The target is a PPC domain-containing protein from unclassified bacteria.

Target sequence: MIIKRINQNQFLLRIEPEEELFTALLNFAKKYKINSGFFYGIGASKKCLIGRYNEKKKDYDWFEIKKQMEIGSLIGNLTLKENHHYLHIHATLGDKSLKAISGHLKELIVFPTCEIMFFAFKNKVKREFDEITNLFLIN

Starting nanobody, numbered sequentially along the chain: EVQLVESGGGLVQPGGSLRLSCAASGGISSSDEMGWFRQAPGKEREFVAAIIARRGYTAYADSVKGRFTISADNSKNTAYLQMNSLKPEDTAVYYCAKDSGGSYKDWGQGTLVTVSS

Computed backbone of the complex, before any changes:
């Protein structure tokens, strides 16, 4: 991962070929002692795991994509869940026919690049468990 | 569906050590988070430690930092909690849990740890 600090709380990140998005962002957050933030990005992936929340299960249905996709948007936040980092990321991905799919991201392998603008917050933003949805939500 | 089974609990003197294990019967992705929680009698369940092994990520509650170490062996679908320098305040039922989408949906039945003279 390439990290460029733009100012006090803004970073430009370039995730390199074969790097896993969540691993790269977690390493970045620990290195710079960032607890919370917001980010968005563009790029391409060679593999990802994407899903949607299933209200009946109160859990996600996961779908693996093993082909190259364009990252038309990648939007997420970094918060604290049970006193440790949690990344909440959604992506819109385009295939070779430019058909788009969108969902909740669990894993994404970058190829050839992913470029992210990251805004770090000074204050901690925490998630708390919500019994209705069975998820940790910003509170 | 994953079933989690904790083991390694017991009675130990203050200053002693225990190693808890959490075996997952349905498999664990190395990208899944495994966590340890504990609940003392009459208290709410509290976070102890978490690991995402593929991502090299670990985290600890402040009350156990430096004394407890979480680890995982994904080839055995098992997470571990090494508990050193145990205190009476560590007495609780310890639960392991798995998070694969921001929710700890899968929980073990717990293993009792008692720290007492």
């Amino acid at each position: 991962m390439i990290i460029k600090r733009i100012n006090q709380n803004q970073f430009l990140l370039r995730i390199e070929p074969e790097e896993e998005l969540f691993t790269a962002l977690l390493n970045f957050a620990k290195k710079y002692k960032i607890n919370s933030g917001f980010f968005y990005g563009i790029g391409a992936s060679k593999k990802c795991l994407i899903g949607r929340y299933n209200e009946k299960k109160k859990d996600y249905d996961w779908f693996e994509i093993k082909k190259q996709m364009e990252i038309g948007s990648l939007i997420g936040n970094l918060t604290l869940k049970e006193n440790h980092h949690y990344l909440h990321i959604h992506a819109t991905l385009g295939d070779k026919s430019l058909k788009a799919i969108s969902g909740h991201l669990k894993e994404l392998i970058v190829f050839p690049t992913c470029e992210i603008m990251f805004f770090a917050f000074k204050n901690k933003v925490k998630r708390e468990f919500d019994e209705i949805t069975n998820l940790f939500l910003i509170n | 569906e994953v079933q989690l089974v904790e083991s390694g609990g017991g009675l130990v003197q203050p200053g002693g050590s225990l190693r808890l294990s959490c075996a997952a019967s349905g498999g664990i992705s190395s990208s899944d988070e495994m966590g340890w929680f504990r609940q003392a009698p009459g208290k709410e369940r509290e976070f102890v430690a978490a690991i995402i092994a593929r991502r090299g990520y670990t985290a600890y509650a402040d009350s156990v930092k430096g004394r407890f170490t979480i680890s995982a062996d994904n080839s055995k679908n098992t997470a571990y909690l090494q508990m050193n320098s145990l205190k009476p305040e560590d007495t609780a039922v310890y639960y392991c849990a798995k998070d694969s989408g921001g929710s700890y949906k899968d929980w073990g039945q717990g293993t009792l740890v008692t720290v007492s003279s």

All structures and binding effects described here are computed predictions, not laboratory measurements.

## Variant 1: Y57L

With Y57L in the nanobody's CDR2, the modelled interaction gets much weaker. The original Tyr57 rests against the target's Leu26, Lys30, His84 and His85, and hydrogen-bonds to the backbone and side chain of His85. Leucine has neither the ring nor the hydroxyl, which probably matters here, although no reliable pose emerges to show how. The starting design remains the parent sequence.

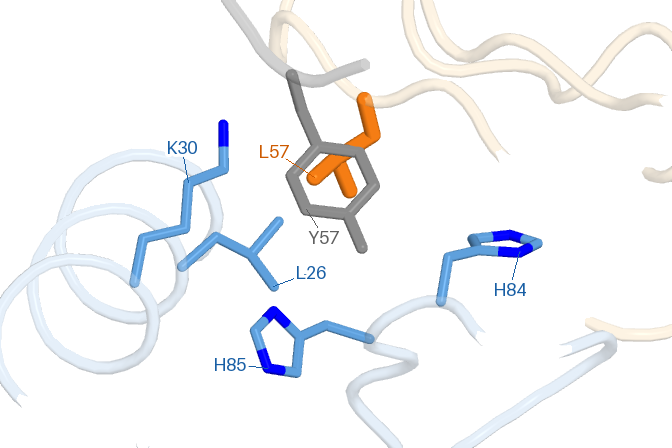
Y57L beside Leu26, Lys30, His84 and His85, with the old side chain in gray, the new one in orange and target residues in blue. Each close-up shows one of several predicted models, with close polar atoms joined by dashes; some don't hold up in repeat predictions, and the text doesn't count them.

## Variant 2: T58I and K105R

Pairing T58I in CDR2 with K105R in CDR3 makes the modelled interaction stronger. Arg105 keeps lysine's salt bridge to the target's Asp59 and adds hydrogen bonds to the backbone of target residues Lys58 and Asn134, as its broad guanidinium group allows. Ile58 only grazes the target's Lys30, where threonine made a backbone hydrogen bond. Neither substitution can take the credit alone, and both enter the parent sequence.

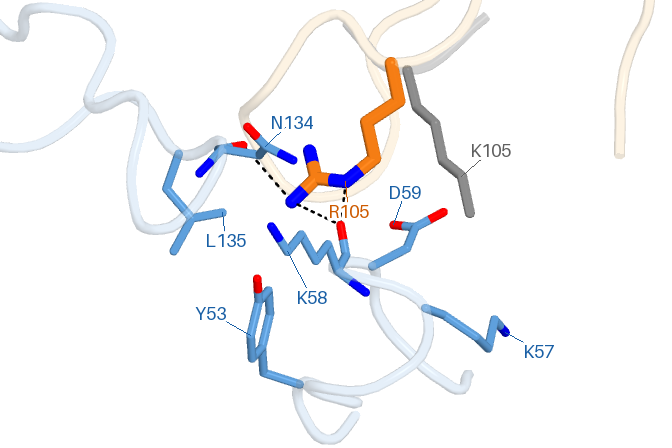
K105R with target residues including Lys58, Asp59 and Asn134.

## Variant 3: R54Y and D99I

The modelled interaction gets weaker with R54Y in CDR2 and D99I in CDR3. Arg54 had a salt bridge to the target's Glu107, whereas Tyr54 finds no lasting contact. Ile99 trades aspartate's salt bridge to the target's Lys81 for nonpolar contact with Lys81 and Phe136. The lost charge pairs may outweigh the new packing, but the two effects cannot be separated. The parent sequence stays.

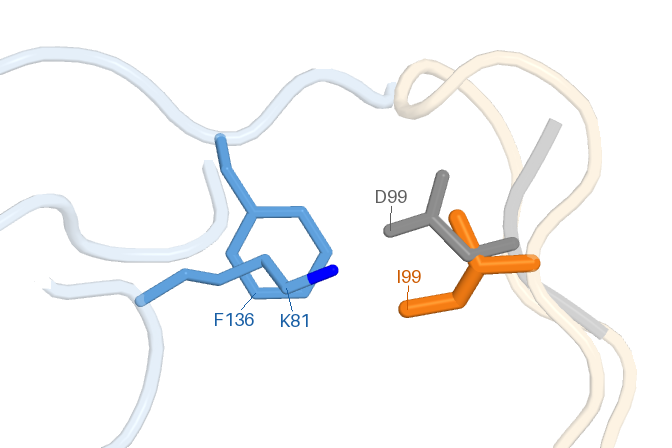
D99I next to the target's Lys81 and Phe136.

## Variant 4: S103G

S103G, in CDR3, weakens the modelled interaction. Ser103 hydrogen-bonds to the backbone of the target's Asn134 and leans on Leu135, while glycine merely brushes Phe136. In this parent sequence, the small polar side chain seems to help hold the loop in place, so serine is retained.

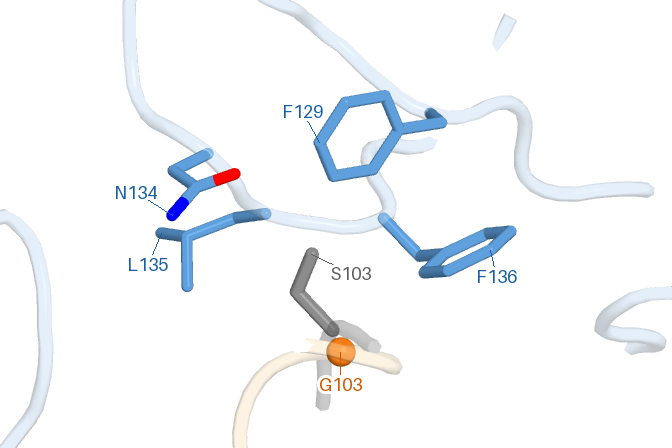
S103G near the target's Phe129, Asn134, Leu135 and Phe136.

## Variant 5: S29W and R105Y

Combining S29W in CDR1 with R105Y in CDR3 leaves the modelled interaction about the same. Neither serine nor tryptophan at position 29 holds a steady target contact. Tyr105 gives up arginine's bonds to the target's Lys58, Asp59 and Asn134, and instead lies against Lys81 and Phe136 and hydrogen-bonds to His84. One set of contacts may be compensating for the other. Neither substitution is carried forward.

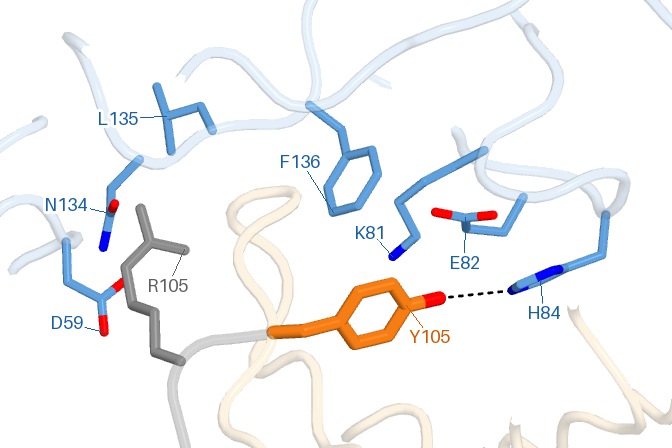
R105Y among the target's Asp59, Lys81, His84, Asn134 and Phe136.

## Variant 6: A59R

After A59R in CDR2, the modelled interaction is far weaker. The nanobody's Ala59 sits against the target's His84, which also meets binder residues Glu33, Phe47, Ala50 and Tyr57. A long, charged arginine may not fit in such a crowded spot, though the variant has no dependable pose to confirm this. Alanine stays.

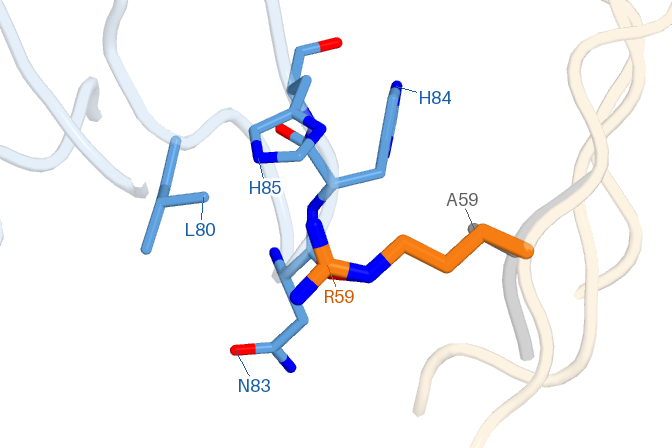
A59R beside the target's Leu80, Asn83, His84 and His85.

## Variant 7: E33G and G101Y

E33G in CDR1 together with G101Y in CDR3 makes the modelled interaction much weaker. Glu33 touches and hydrogen-bonds to the target's His84, and glycine loses that hold. Tyr101 goes beyond glycine's light contacts, resting on the target's Trp62 and Lys106 and hydrogen-bonding to the latter, but binder residues Tyr104 and Arg105 lose some packing. Either the missing glutamate or a disturbed loop could be responsible, and the parent sequence is unchanged.

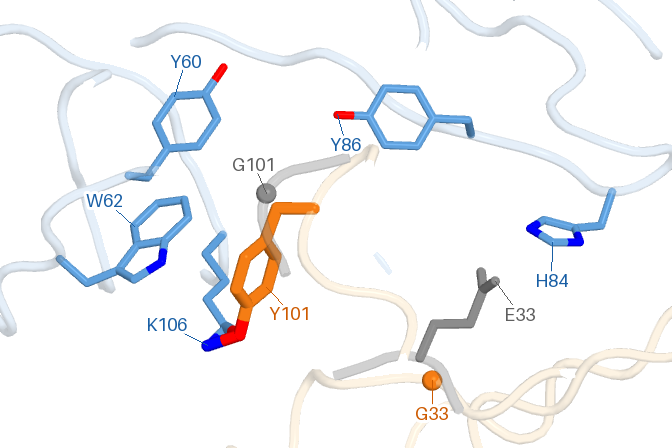
G101Y and E33G with the target's Tyr60, Trp62, His84, Tyr86 and Lys106.

## Variant 8: Y57W

Y57W in CDR2 yields a much weaker modelled interaction. The variant cannot be placed on the target with confidence. Tryptophan is aromatic, but it is bulkier than tyrosine and carries its hydrogen-bond donor elsewhere, so it plausibly cannot reproduce the fit against the target's Leu26, Lys30, His84 and His85. Tyr57 is kept.

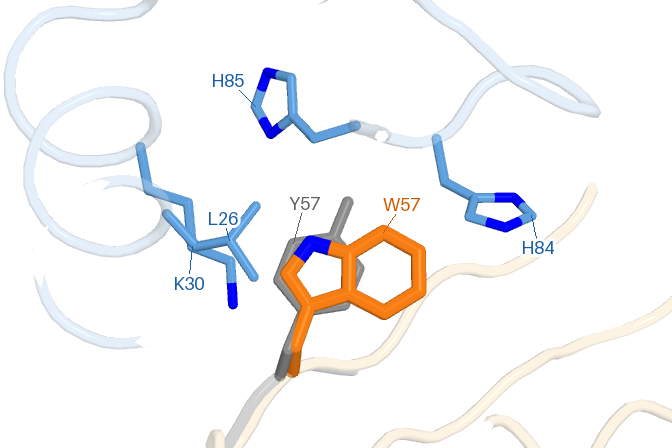
Y57W with the target's Leu26, Lys30, His84 and His85.

## Variant 9: R55G

The modelled interaction weakens sharply with R55G in CDR2. Arg55 forms a salt bridge with the target's Glu20, lies along Phe22, Thr23 and Leu26, and hydrogen-bonds to the backbone of Lys106. Glycine offers only a backbone hydrogen bond to the target's Asn27. This patch appears to need a side chain large enough to cover it, and the parent sequence keeps arginine.

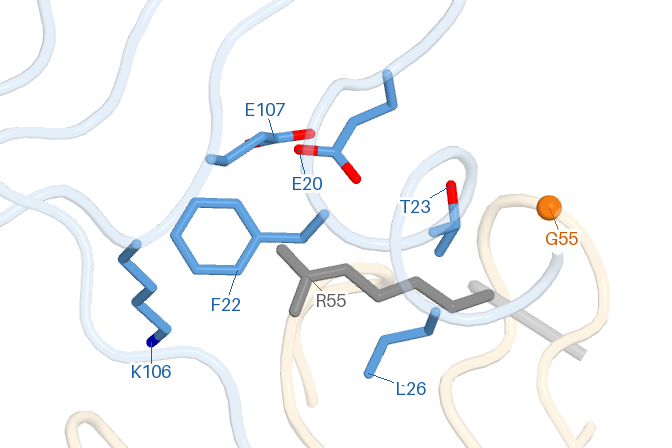
R55G near the target's Glu20, Phe22, Thr23, Leu26 and Lys106.

## Variant 10: S103G and R105K

With S103G and R105K, both in CDR3, the modelled interaction is essentially unchanged. Gly103 again loses serine's hold on the target's Asn134 and Leu135. Lys105 keeps the salt bridge to the target's Asp59 and touches Asn134, without arginine's bonds to the backbone. Since S103G alone weakens the modelled interaction, lysine seems to offset it, perhaps by letting the loop resettle: binder residues Ser100 and Gly102 gain backbone hydrogen bonds to the target's Lys106 and Tyr86, respectively. The parent sequence stands.

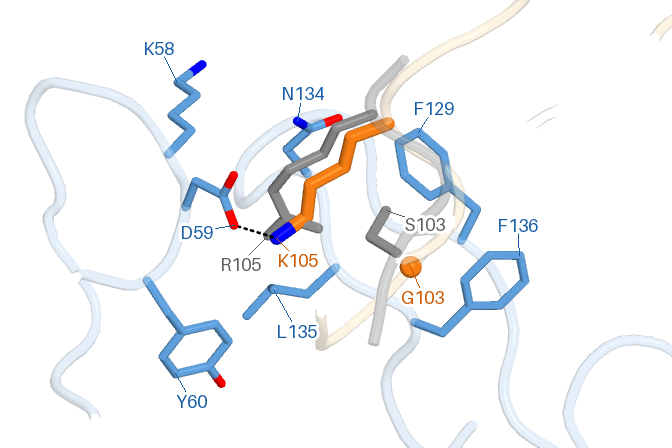
R105K and S103G with target residues including Lys58, Asp59, Asn134, Leu135 and Phe136.

## Variant 11: I52F and G101A

Introducing I52F in CDR2 and G101A in CDR3 leaves the modelled interaction far weaker. In the parent sequence, Ile52 just reaches the target's Leu26, and Gly101 skims Tyr60, Trp62, Tyr86 and Leu135. Both substitutions add bulk, and alanine also restricts the backbone, but without a trustworthy pose the cause is unresolved. Both are discarded.

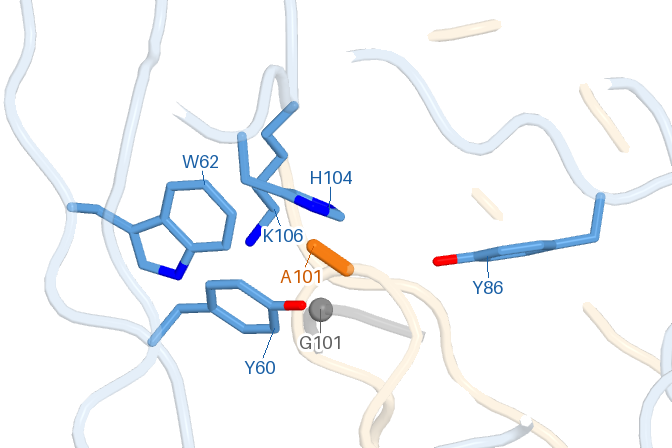
G101A among the target's Tyr60, Trp62, Tyr86, His104 and Lys106.

## Variant 12: R105G

R105G in CDR3 makes the modelled interaction much weaker. Arginine's bonds to the target's Lys58, Asp59 and Asn134 give way to a faint touch on Asn134. Lysine and tyrosine were tolerated here in paired substitutions, so the position seems to need a substantial side chain that reaches the target, though not necessarily a charged one. Arg105 remains.

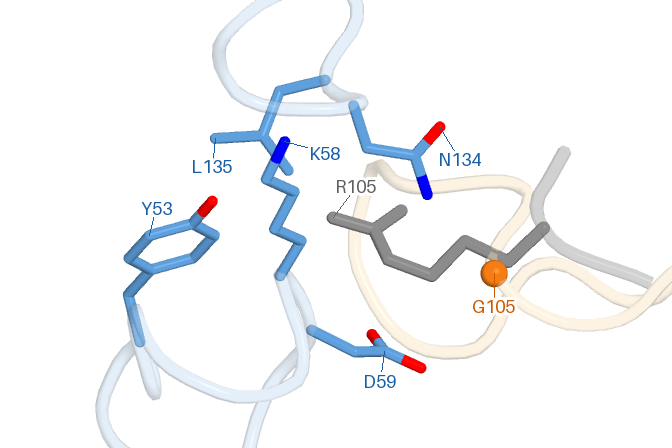
R105G beside the target's Tyr53, Lys58, Asp59, Asn134 and Leu135.

## Variant 13: S100P and Y104W

A much weaker modelled interaction follows from S100P and Y104W in CDR3. Pro100 makes a backbone hydrogen bond to the target's Lys106, which serine only grazed. Trp104 keeps tyrosine's contact with the target's Lys81 and Phe136 but loses its hydrogen bond to His84. These modest changes do not explain so large a drop, though a rigid proline or a bigger ring could strain the loop. Neither is adopted.

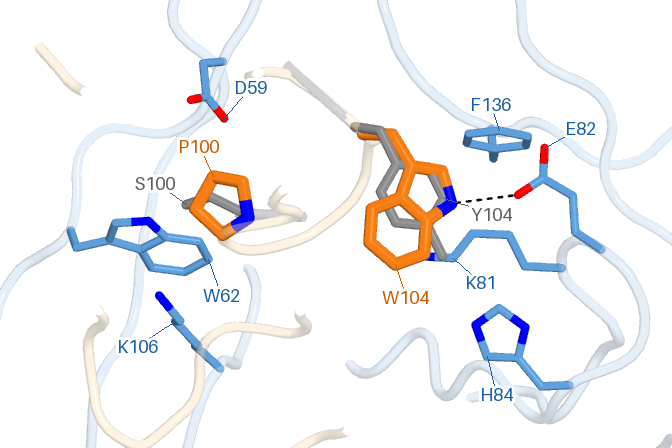
Y104W and S100P with target residues including Lys81, His84, Lys106 and Phe136.

## Variant 14: D99Y

With D99Y in CDR3, the modelled interaction gets stronger. Aspartate's salt bridge to the target's Lys81 is replaced by a ring nestled against Lys81, Tyr86 and Phe136, while the nanobody's Glu33 regains its starting salt bridge to Lys81. An aromatic ring probably suits the two target rings and the nonpolar stretch of the lysine. Isoleucine, tried here alongside R54Y, did not reach Tyr86. Tyr99 joins the parent sequence.

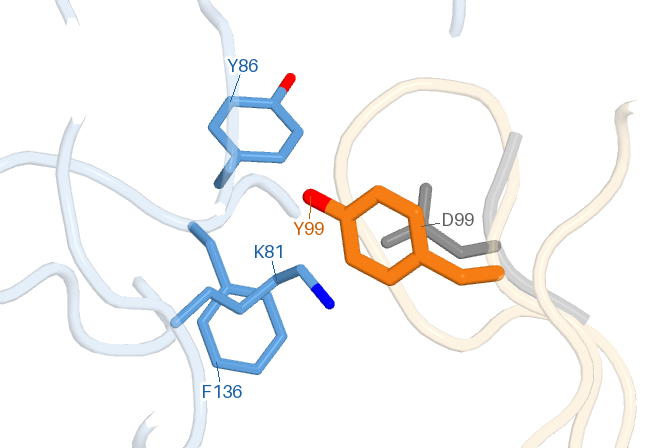
D99Y with the target's Lys81, Tyr86 and Phe136.

## Variant 15: Y57L and Y104H

When Y57L in CDR2 is combined with Y104H in CDR3, the modelled interaction gets much weaker. The nanobody shifts on the target, and Leu57 retains only tyrosine's contact with the target's His84. Position 104 leaves target residues Lys81, Glu82, His84 and Phe136, with histidine settling by Lys58, Asp59 and Asn134. Y57L was damaging alone and may account for much of the loss, so the effect of histidine is uncertain. The parent sequence keeps both tyrosines.

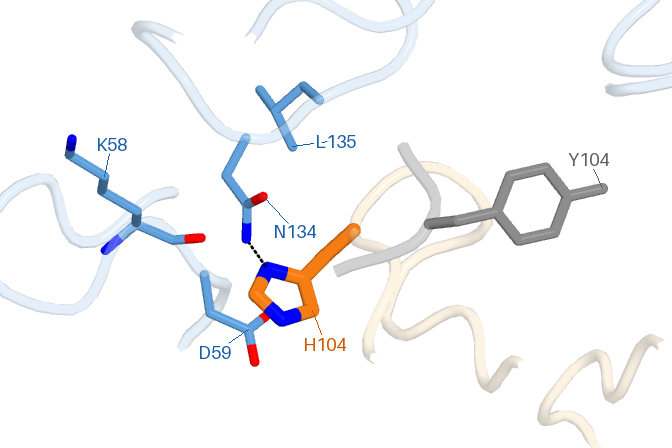
Y104H near the target's Lys58, Asp59, Asn134 and Leu135, with the old binder laid onto the new pose.

## Variant 16: Y57F

Y57F in CDR2 greatly weakens the modelled interaction. Phenylalanine still lies against the target's Leu26, Lys30, His84 and His85, but the hydrogen bonds to His85 disappear. Because the residues differ only by a hydroxyl, this is the clearest evidence that the polar tip matters, and it fits the results for leucine and tryptophan. Tyrosine stays.

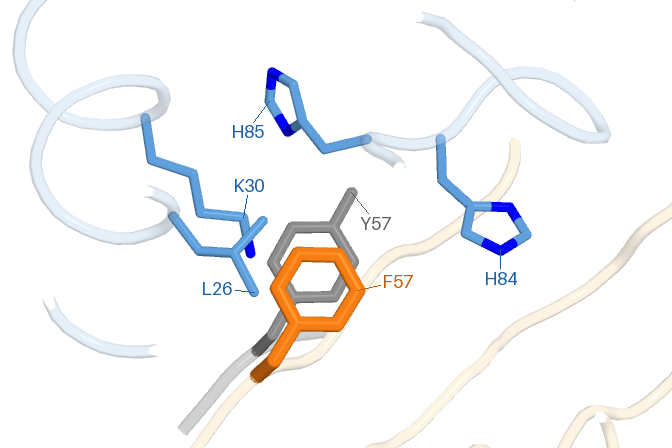
Y57F against the target's Leu26, Lys30, His84 and His85.

## Variant 17: S29L and R55Y

S29L in CDR1 and R55Y in CDR2 together strengthen the modelled interaction. Leu29 reaches the target's Trp62, where serine had no stable contact. Tyr55 gives up arginine's salt bridge, yet covers the target's Glu20, Phe22 and Leu26 and preserves the hydrogen bond to the Lys106 backbone. The nanobody's Ser31 also gains hydrogen bonds to the target's Lys106 and Glu107. Coverage may matter more than charge at position 55, although neither substitution is tested alone. Both are carried forward.

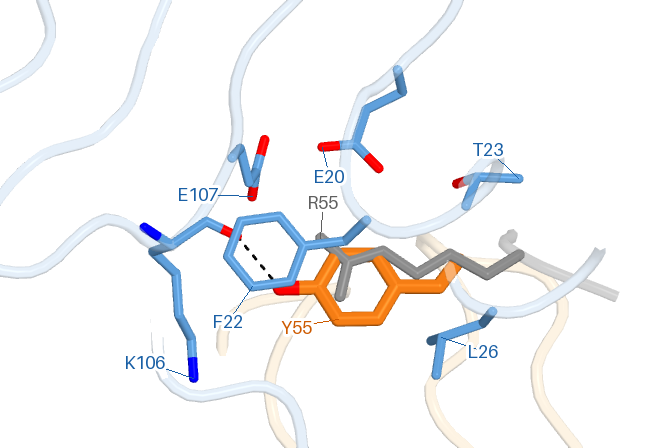
R55Y with target residues including Glu20, Phe22, Leu26 and Lys106.

## What the predictions favor

The best design overall carries S29L, R55Y, T58I, D99Y and K105R. Its modelled interaction is far stronger than that of the starting nanobody, and its interface is predicted with confidence.

Final sequence: EVQLVESGGGLVQPGGSLRLSCAASGGILSSDEMGWFRQAPGKEREFVAAIIARYGYIAYADSVKGRFTISADNSKNTAYLQMNSLKPEDTAVYYCAKYSGGSYRDWGQGTLVTVSS

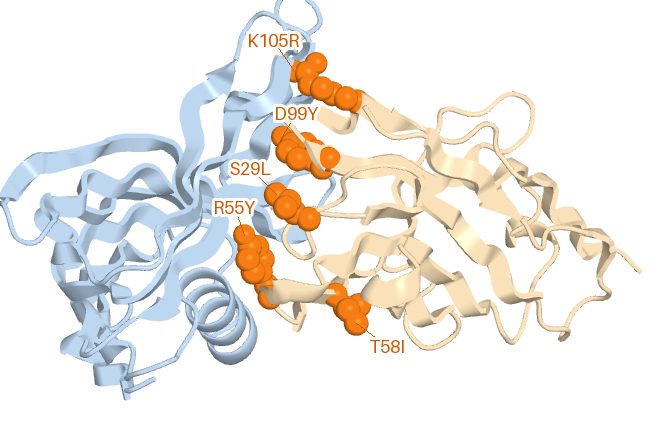
The final complex, with the target in pale blue, the binder in pale orange and side chains that differ from the start as orange spheres.

The predictions most clearly favor tyrosine at binder position 57, with its ring against the target's Leu26, Lys30 and His84 and its hydroxyl available to His85. Beside it, a small residue at binder position 59 suits the crowded space around the target's His84. Binder position 55 favors a large side chain that covers the target's Phe22 and Leu26 and hydrogen-bonds to the Lys106 backbone.

In CDR3, tyrosine at position 99 suits the target's Lys81, Tyr86 and Phe136, and position 105 needs a long or bulky side chain that reaches the target. Serine is the safer choice at binder position 103, and leucine at 29 offers a contact with the target's Trp62. The final model also pairs the binder's Asp32, Glu33 and Arg54 with the target's Lys106, Lys81 and Glu107, respectively, though no variant isolates their value.

The changes to avoid in the binder are replacing Tyr57, even with another aromatic residue, putting arginine at 59, and cutting 55 or 105 back to glycine. Replacing Gly101 or Tyr104 also looks risky, but that evidence comes only from paired substitutions.